The target is a SpoIIAA-like protein from Pseudomonadota: MPVHWTISHPTRLVVAVAKDEVSIQDIEQYFAGVTAGGAMSYRKIFEIAATARGLDPAGLEKLGARLLYYAQHGQVGPVAIVAPTDESYAQAEIFAKAAKVRRPLAIFREMHEARHWLDAQPVEQPAKS

The starting antibody Fv, with heavy and light chains each numbered sequentially: VH: QVQLLQSGAELVRPGSSVKISCKASGYTSTYQYSHWVKQRPGQGLEWIGQIFFYYGYPHYNGNFRDKATLTADKSSSTAYMHLSSLTSEDSAVYFCAREFNVVDPNYYWGQGTLVTVSA VL: DIQMTQSPASLSVSVGETVTITCRASENDYNTVIWYQQKQGKSPQLLVYATNKLEDGVPSRFSGSGSGTQYSLKINSLQSEDFGSYYCQHDFGPPYTFGAGTKLEIK

Structure prediction before any mutation:
């Protein structure tokens, strides 16, 4: 499974890893799985593993735009993207630019930076658009 | 502070081509976007296209897809626009703009490059 | 493609007046509107991004507002240095089209 995620309801946290051959459908399954699990408003860590491949610029733009569809149905929580390589960082930048959703978003090279940043995010009521 | 410097004015003949450069200095990134904008005398702003430096990945306004070619040199933080098959309608000031922050986009603009196409 | 309809095309106003420039997107742009000021012979300068966020160094007499398809730039207590042209642009996705512009002349 190219995208694996876990939902922690006690901590209101989603942790996801994309690795190996990743398709648009794999990411959309992740969006749908988090939505069905009632966790779209949770804080999220999304790691692009160094082994991840198949995410081209046009595909990343489409994925970013697809997030707007999910955002119309409720608030999307903060996301920290872990992008350990120069390429994964560039991929995260393209996705972030295309994902015009109002929420905190940050890109990090290392997991510990992402966790520190998410822990510092205020716990607030859903923001009005 | 980020500064954008464009290449100098061009006086060219119909049917020729021109290549305009736009170099950023100060804080820069390989993850930046460069935009290009046309302004004919006494007229408004027209978006030509953008390029993402890391991949050299462009998008074009459909009106310019057969006119403009965008490239970027990420090592020098320089964006280029090549305009082909020039006509008098291509006579304009051409601006570059840079976008560095994906969350809070801050656009920085070059000084403009005047292109005059004259027989 | 999102088209931006900007009005008015021109205004002639006195220093100290309040002006409002409007911009309508042909479809929802998800609050990405950018406003620029352009002085004659100069490059555009960013005033407002993301509909209502004021760029650093821009005087607080400028403000942006709107949502959905309707957006405005407001200039309170106009100053002599505020003359020039004003443009809206959406930042939703390419092509990033501009409004036709508003020429602001001060009397």
């Amino acid at each position: 499974m190219p995208v694996h995620w876990t939902i922690s309801h006690p901590t209101r946290l989603v942790v996801a890893v994309a690795k190996d051959e990743v398709s648009i459908q794999d990411i959309e399954q992740y969006f749908a799985g988090v939505t069905a699990g009632g966790a779209m408003s949770y804080r999220k860590i999304f790691e692009i593993a160094a082994t991840a491949r198949g995410l081209d610029p046009a595909g990343l733009e489409k994925l970013g735009a697809r997030l707007l569809y999910y955002a119309q149905h409720g608030q999307v929580g903060p996301v920290a993207i872990v992008a350990p390589t120069d390429e994964s960082y560039a991929q995260a930048e393209i996705f972030a630019k295309a994902a015009k959703v109002r929420r905190p978003l940050a890109i990090f090279r290392e997991m510990h930076e992402a966790r520190h940043w998410l822990d510092a995010q205020p716990v607030e009521q859903p923001a009005k658009s | 502070q980020v500064q954008l410097l464009q290449s100098g004015a061009e006086l060219v003949r119909p049917g020729s081509s021109v290549k305009i450069s736009c170099k950023a200095s100060g804080y820069t990134s390989t993850y930046q976007y460069s935009h290009w904008v046309k302004q004919r005398p006494g007229q408004g702003l027209e978006w030509i296209g953008q390029i993402f430096f890391y991949y050299g990945y462009p998008h074009y306004n459909g009106n310019f897809r057969d006119k403009a070619t965008l490239t970027a040199d990420k090592s020098s933080s320089t964006a280029y626009m090549h305009l082909s098959s020039l006509t008098s309608e291509d006579s304009a000031v051409y601006f570059c703009a840079r976008e560095f922050n994906v969350v809070d986009p801050n656009y920085y603009w070059g000084q403009g490059t005047l292109v005059t196409v004259s027989a | 493609d999102i088209q931006m309809t900007q009005s008015p095309a021109s205004l002639s106003v006195s220093v100290g007046e309040t002006v409002t420039i409007t911009c309508r997107a042909s479809e929802n742009d998800y609050n990405t509107v950018i406003w620029y000021q352009q002085k004659q012979g100069k490059s555009p300068q960013l005033l407002v991004y993301a509909t209502n966020k004021l760029e650093d160094g821009v005087p607080s007499r400028f403000s942006g507002s709107g949502s959905g398809t309707q957006y405005s730039l407001k200039i309170n207590s106009l100053q002599s240095e505020d003359f020039g042209s004003y443009y809206c642009q959406h930042d939703f996705g390419p092509p990033y089209t501009f409004g036709a512009g508003t020429k602001l002349e001060i009397k």

All structures and binding effects here come from computation, not measurement.

## Trial 1: heavy N101T, light T32N and N52D

Light T32 in CDR-L1 rests against target K100, while heavy N101 (CDR-H3) and light N52 (CDR-L2) have no stable contacts. Should these mutations be adopted, the target is predicted to be held more tightly, so they become the baseline.

Light N32 adds a hydrogen bond to the target K100 backbone, and light D52 forms a salt bridge with target R102. Both plausibly suit this basic loop, though no mutation is isolated.

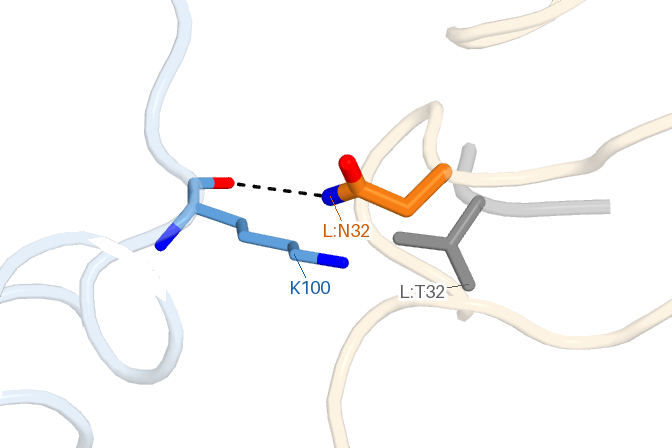
Light T32N beside target K100, with the old side chain gray, the new one orange and target residues blue. These views use one predicted model apiece and draw its polar contacts as dashes; the discussion ignores those that don't recur across predictions.

## Trial 2: heavy Y57A, light D52E

Heavy Y57 in CDR-H2 touches target P57, A58 and E61, hydrogen bonding to the last; light D52 pairs with target R102. The model says these mutations greatly weaken the interface, so the baseline stands.

Neither replacement holds a contact, and heavy H59 also loses its hydrogen bond to target E61. The missing ring, the missing salt bridge or both could be responsible.

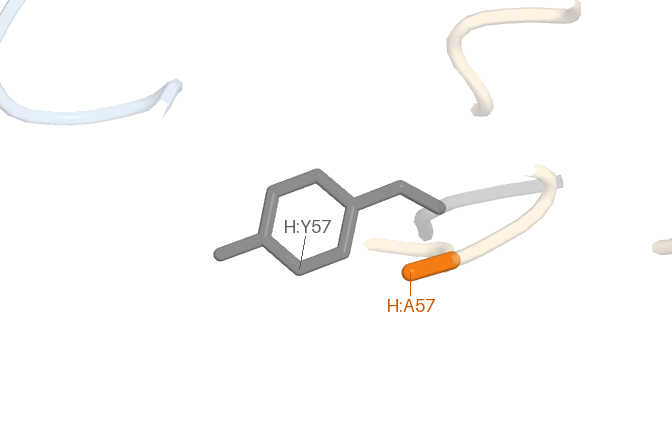
Heavy Y57A, with the old binder overlaid on the new pose.

## Trial 3: heavy Y31L

Heavy Y31 in CDR-H1 lies across target D86, Y89, A90 and E93, with hydrogen bonds to D86 and R109. Taken alone, this variant is expected to bind far less tightly than the baseline, and is dropped.

Leucine reaches only target Y89 and A90. It probably covers too little of this helix, and its side chain cannot hydrogen bond.

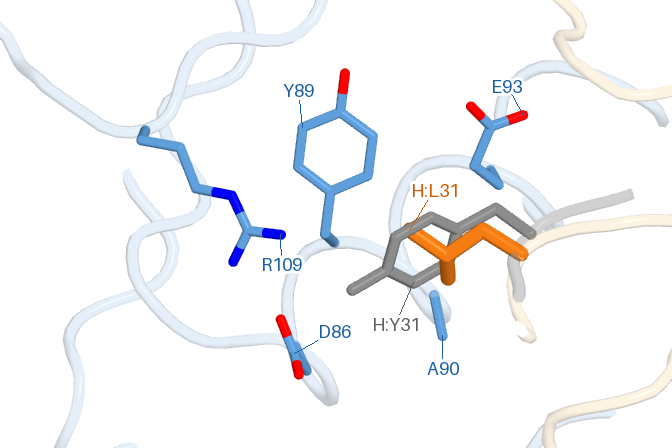
Heavy Y31L with target D86, Y89, A90, E93 and R109.

## Trial 4: heavy Y31F and V103N

The same tyrosine changes along with heavy V103 in CDR-H3, which touches target L105. Within the binding region, this pair favors predicted binding and joins the baseline.

Heavy F31 keeps the tyrosine's packing without its hydrogen bonds, suggesting that the ring is what leucine lacks. Heavy N103 contacts target A106 and hydrogen bonds to the I107 backbone. An amide suits an exposed strand, but the two contributions cannot be separated.

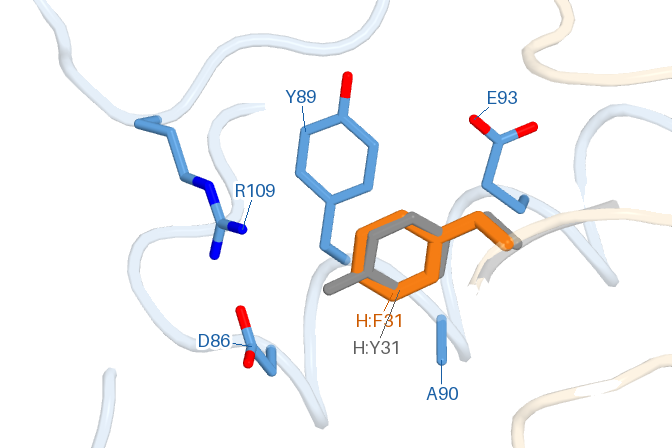
Heavy Y31F with target D86, Y89, A90, E93 and R109.

## Trial 5: heavy F52L, light N31D and D52E

Heavy F52 in CDR-H2 sits on target A90, E93 and I94. Light N31 grazes target R102, the partner of light D52. Should all three be adopted, the modelled grip becomes much weaker, so none is kept.

Both new acids form salt bridges with target R102, but heavy L52 retains only target I94, and heavy Y54 and Y55 lose hydrogen bonds to target E87. Those losses likely outweigh the extra charge pairing.

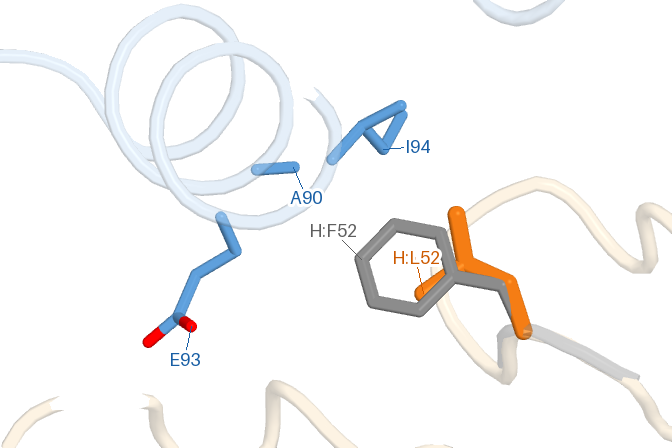
Heavy F52L with target A90, E93 and I94.

## Trial 6: heavy T101P

Heavy T101 hydrogen bonds to target E93. The model says proline strengthens the interface, making this the new baseline.

Proline only brushes target E93 and K97. However, the heavy F100 backbone now hydrogen bonds to target K97, and heavy V102 settles against both target residues. Proline restricts the backbone, so it may hold CDR-H3 in a shape that positions its neighbors well.

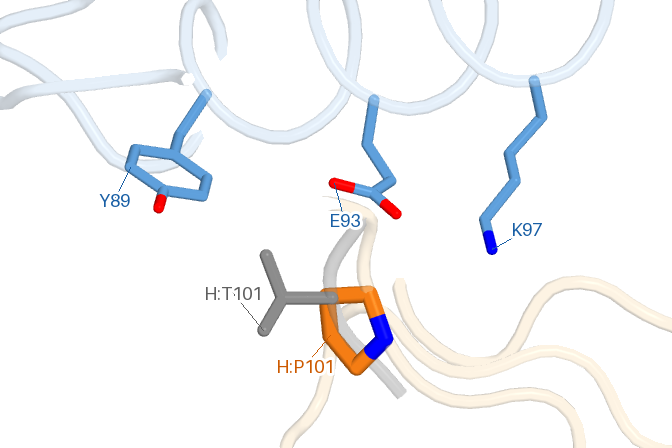
Heavy T101P with target Y89, E93 and K97.

## Trial 7: heavy F31L, F52W and F100L

Heavy F31 touches target D86, Y89 and A90; heavy F52 covers target A90, E93 and I94; heavy F100 reaches target K97 through its backbone. Taken as a whole, the variant is predicted to bind much less tightly and is discarded.

Heavy L31 loses target D86, while the other replacements keep their contacts. Trial 3 makes that leucine a suspect, though tryptophan's bulk could also interfere.

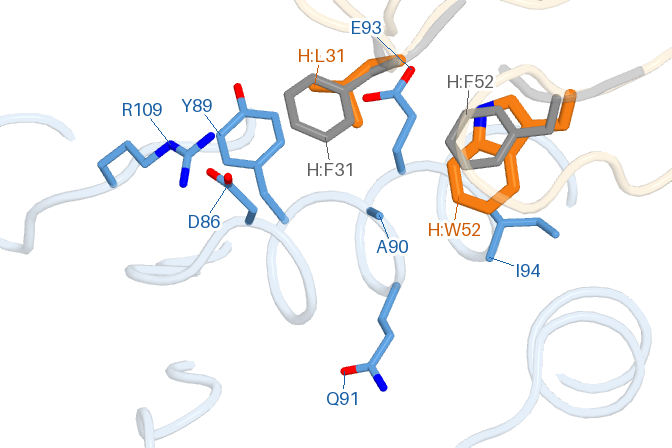
Heavy F31L and F52W with target residues including D86, Y89, A90, E93 and I94.

## Trial 8: light N32D

Light N32 touches target K100 and hydrogen bonds to its backbone. This mutation has a roughly neutral influence on computed binding, so asparagine stays.

Aspartate keeps the packing and exchanges the hydrogen bond for a salt bridge with the same lysine, apparently an even trade.

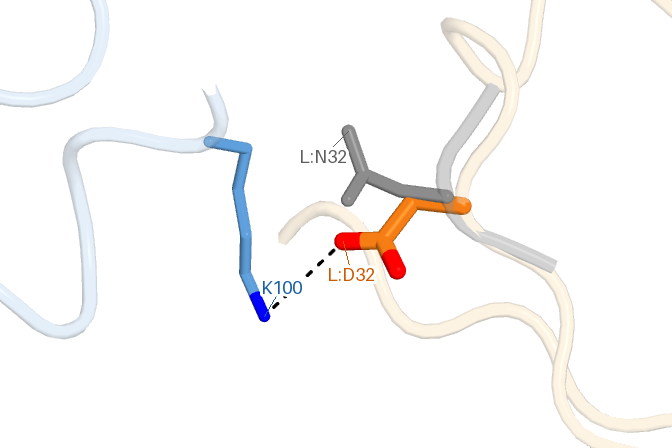
Light N32D beside target K100.

## Trial 9: heavy P101H

Heavy P101 makes only glancing contact with target E93 and K97. Should histidine be adopted, the target is expected to be held more weakly, so proline remains.

Histidine merely skims target Y89 and E93, while target K97 loses its bond to the heavy F100 backbone and its packing with heavy E99. This supports a loop-shaping role for proline.

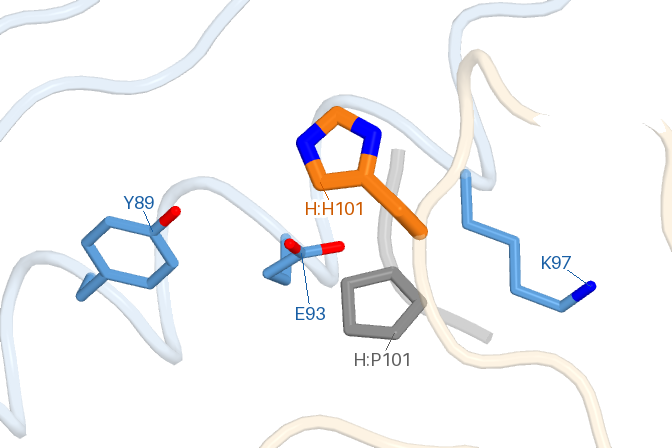
Heavy P101H with target Y89, E93 and K97.

## Trial 10: heavy Y55H and Y57A

Heavy Y55 in CDR-H2 spans target P57, E87, A90 and I94, hydrogen bonding to E87; heavy Y57 engages target P57 and E61. The model says the pair weakens the interface, and the baseline holds.

Histidine keeps only target P57, and alanine has no lasting contact. Reduced coverage of the target's helices is the likely cost.

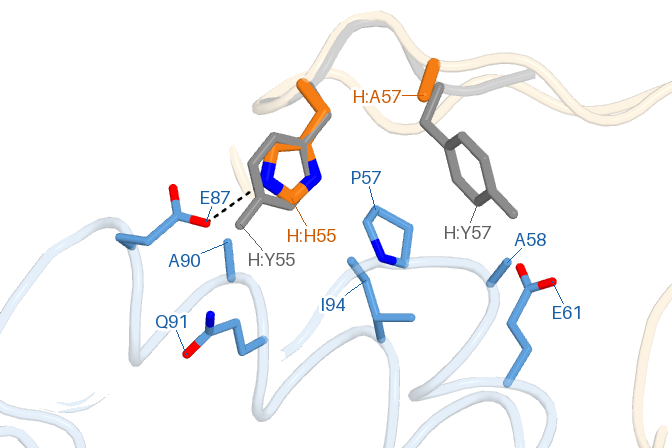
Heavy Y55H and Y57A with target residues including P57, E61, E87, A90 and I94.

## Trial 11: heavy Y54V and F100L

Heavy Y54 in CDR-H2 lies against target D86, E87 and A90, and the heavy F100 backbone bonds to target K97. This variant may well bind far less tightly than the baseline, according to the prediction, and is set aside.

Valine, short and branched, reaches only target A90, which could explain the drop. Heavy L100 preserves the backbone bond, but an effect on loop shape cannot be excluded.

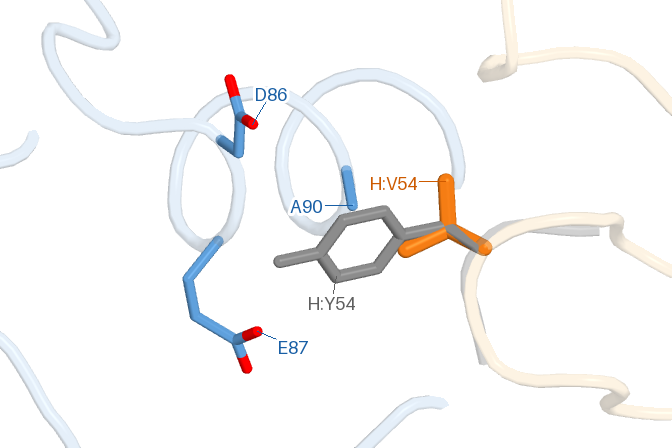
Heavy Y54V with target D86, E87 and A90.

## Trial 12: heavy Y55F and Y57F

Besides their packing, these tyrosines hydrogen bond to target E87 and E61, respectively. Removing both hydroxyls has about no influence on predicted binding, and the baseline keeps its tyrosines.

The phenylalanines preserve the packing, with heavy F55 adding target Q91 and heavy F57 adding target A58. Read alongside trial 10, this suggests that the rings matter more than the hydrogen bonds.

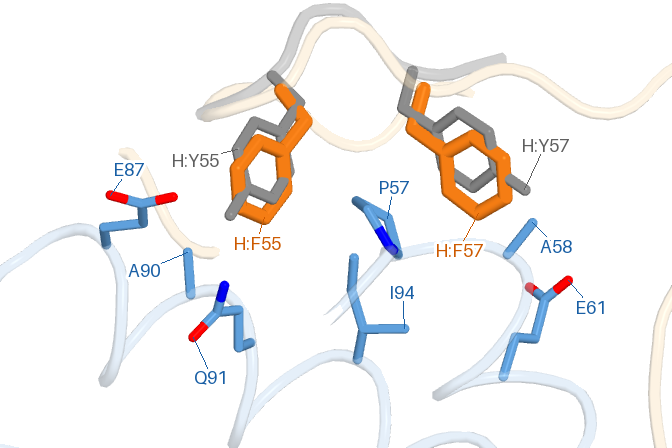
Heavy Y55F and Y57F with target residues including P57, A58, E61, E87 and Q91.

## Trial 13: heavy Y55L, light N32Q and D52G

Heavy Y55 bridges target P57 and the helix carrying A90, while light N32 and D52 hold target K100 and R102. Should these mutations be adopted, the computed hold weakens, so they are left out.

Leucine only grazes target P57 and I94. Glutamine touches target L68 and K100 without the backbone bond, and glycine gives up the salt bridge. Any of these losses could contribute.

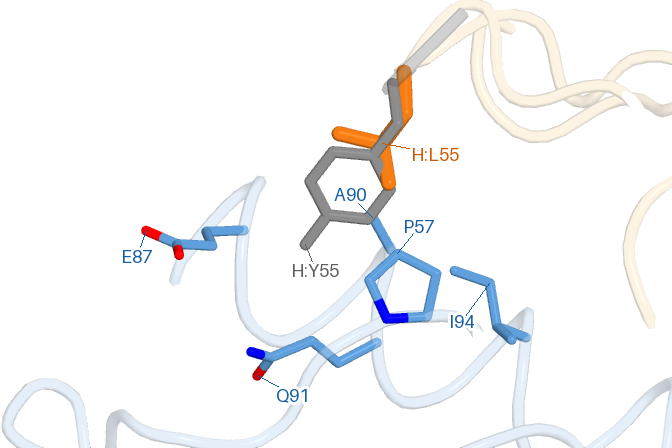
Heavy Y55L with target P57, E87, A90, Q91 and I94.

## Trial 14: heavy Y57V and P101D

Heavy Y57 contacts target P57 and E61, and heavy P101 lies near target E93 and K97. The model says this pair sharply weakens the interface; neither is retained.

Valine makes no stable contact, aspartate lands near the negatively charged target E93, and the binder shifts on the target. Charge repulsion probably compounds the loss of the aromatic ring and of proline's constraint.

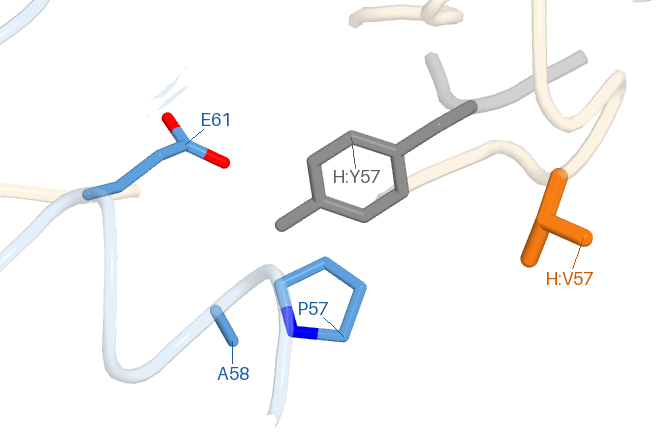
Heavy Y57V with target P57, A58 and E61.

## Trial 15: heavy F52H and Y54V

Together, heavy F52 and Y54 cover target D86, E87, A90, E93 and I94. The variant is expected to bind far less tightly than the baseline, which stays in place.

Histidine keeps only target I94 and valine only target A90. The pose moves, and heavy Y33 leaves target K97, suggesting that the original rings help seat the antibody.

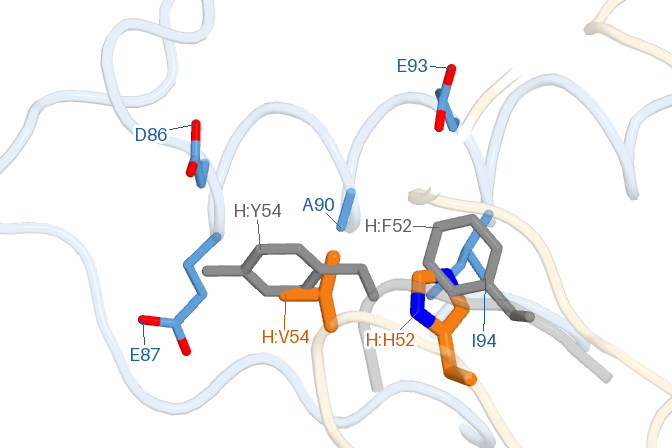
Heavy Y54V and F52H with target D86, E87, A90, E93 and I94.

## What the predictions favor

The best design comes from trial 6 and carries heavy Y31F, N101P and V103N with light T32N and N52D. It is predicted to bind far better than the start, with a confidently modelled interface.

Its sequence: VH: QVQLLQSGAELVRPGSSVKISCKASGYTSTFQYSHWVKQRPGQGLEWIGQIFFYYGYPHYNGNFRDKATLTADKSSSTAYMHLSSLTSEDSAVYFCAREFPVNDPNYYWGQGTLVTVSA VL: DIQMTQSPASLSVSVGETVTITCRASENDYNNVIWYQQKQGKSPQLLVYATDKLEDGVPSRFSGSGSGTQYSLKINSLQSEDFGSYYCQHDFGPPYTFGAGTKLEIK

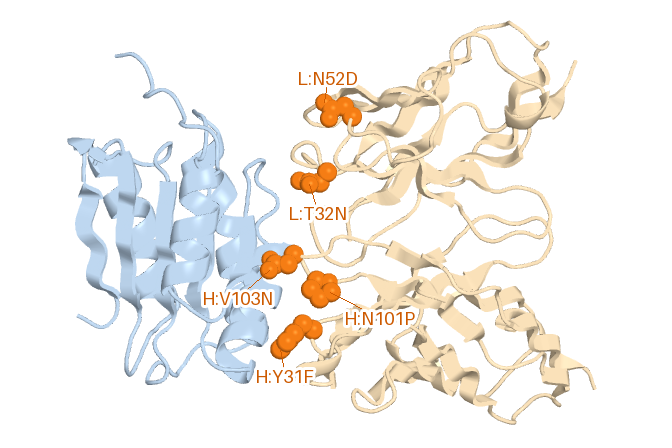
The final complex, with the target pale blue, the binder pale orange and side chains that differ from the start as orange spheres.

The predictions favor aromatic rings at heavy 31, 52, 54, 55 and 57, covering the target's helical surface from D86 to I94 and around P57 and E61. Phenylalanine serves at heavy 31 and 52, tyrosine at heavy 54, and either at heavy 55 and 57.

In CDR-H3, they favor proline at heavy 101, with heavy E99 pairing with target K97, heavy V102 supplying nonpolar packing and heavy N103 bonding to the target's strand. The target's basic K100 and R102 suit polar or acidic partners: asparagine or aspartate at light 32, and aspartate at light 52 and 91.

Avoid leucine at heavy 31 and histidine at heavy 101, each of which lowers predicted binding on its own. Combined mutations also argue against aliphatic residues or histidine in place of the CDR-H2 rings, giving up the salt bridge to target R102, and placing an acid beside target E93.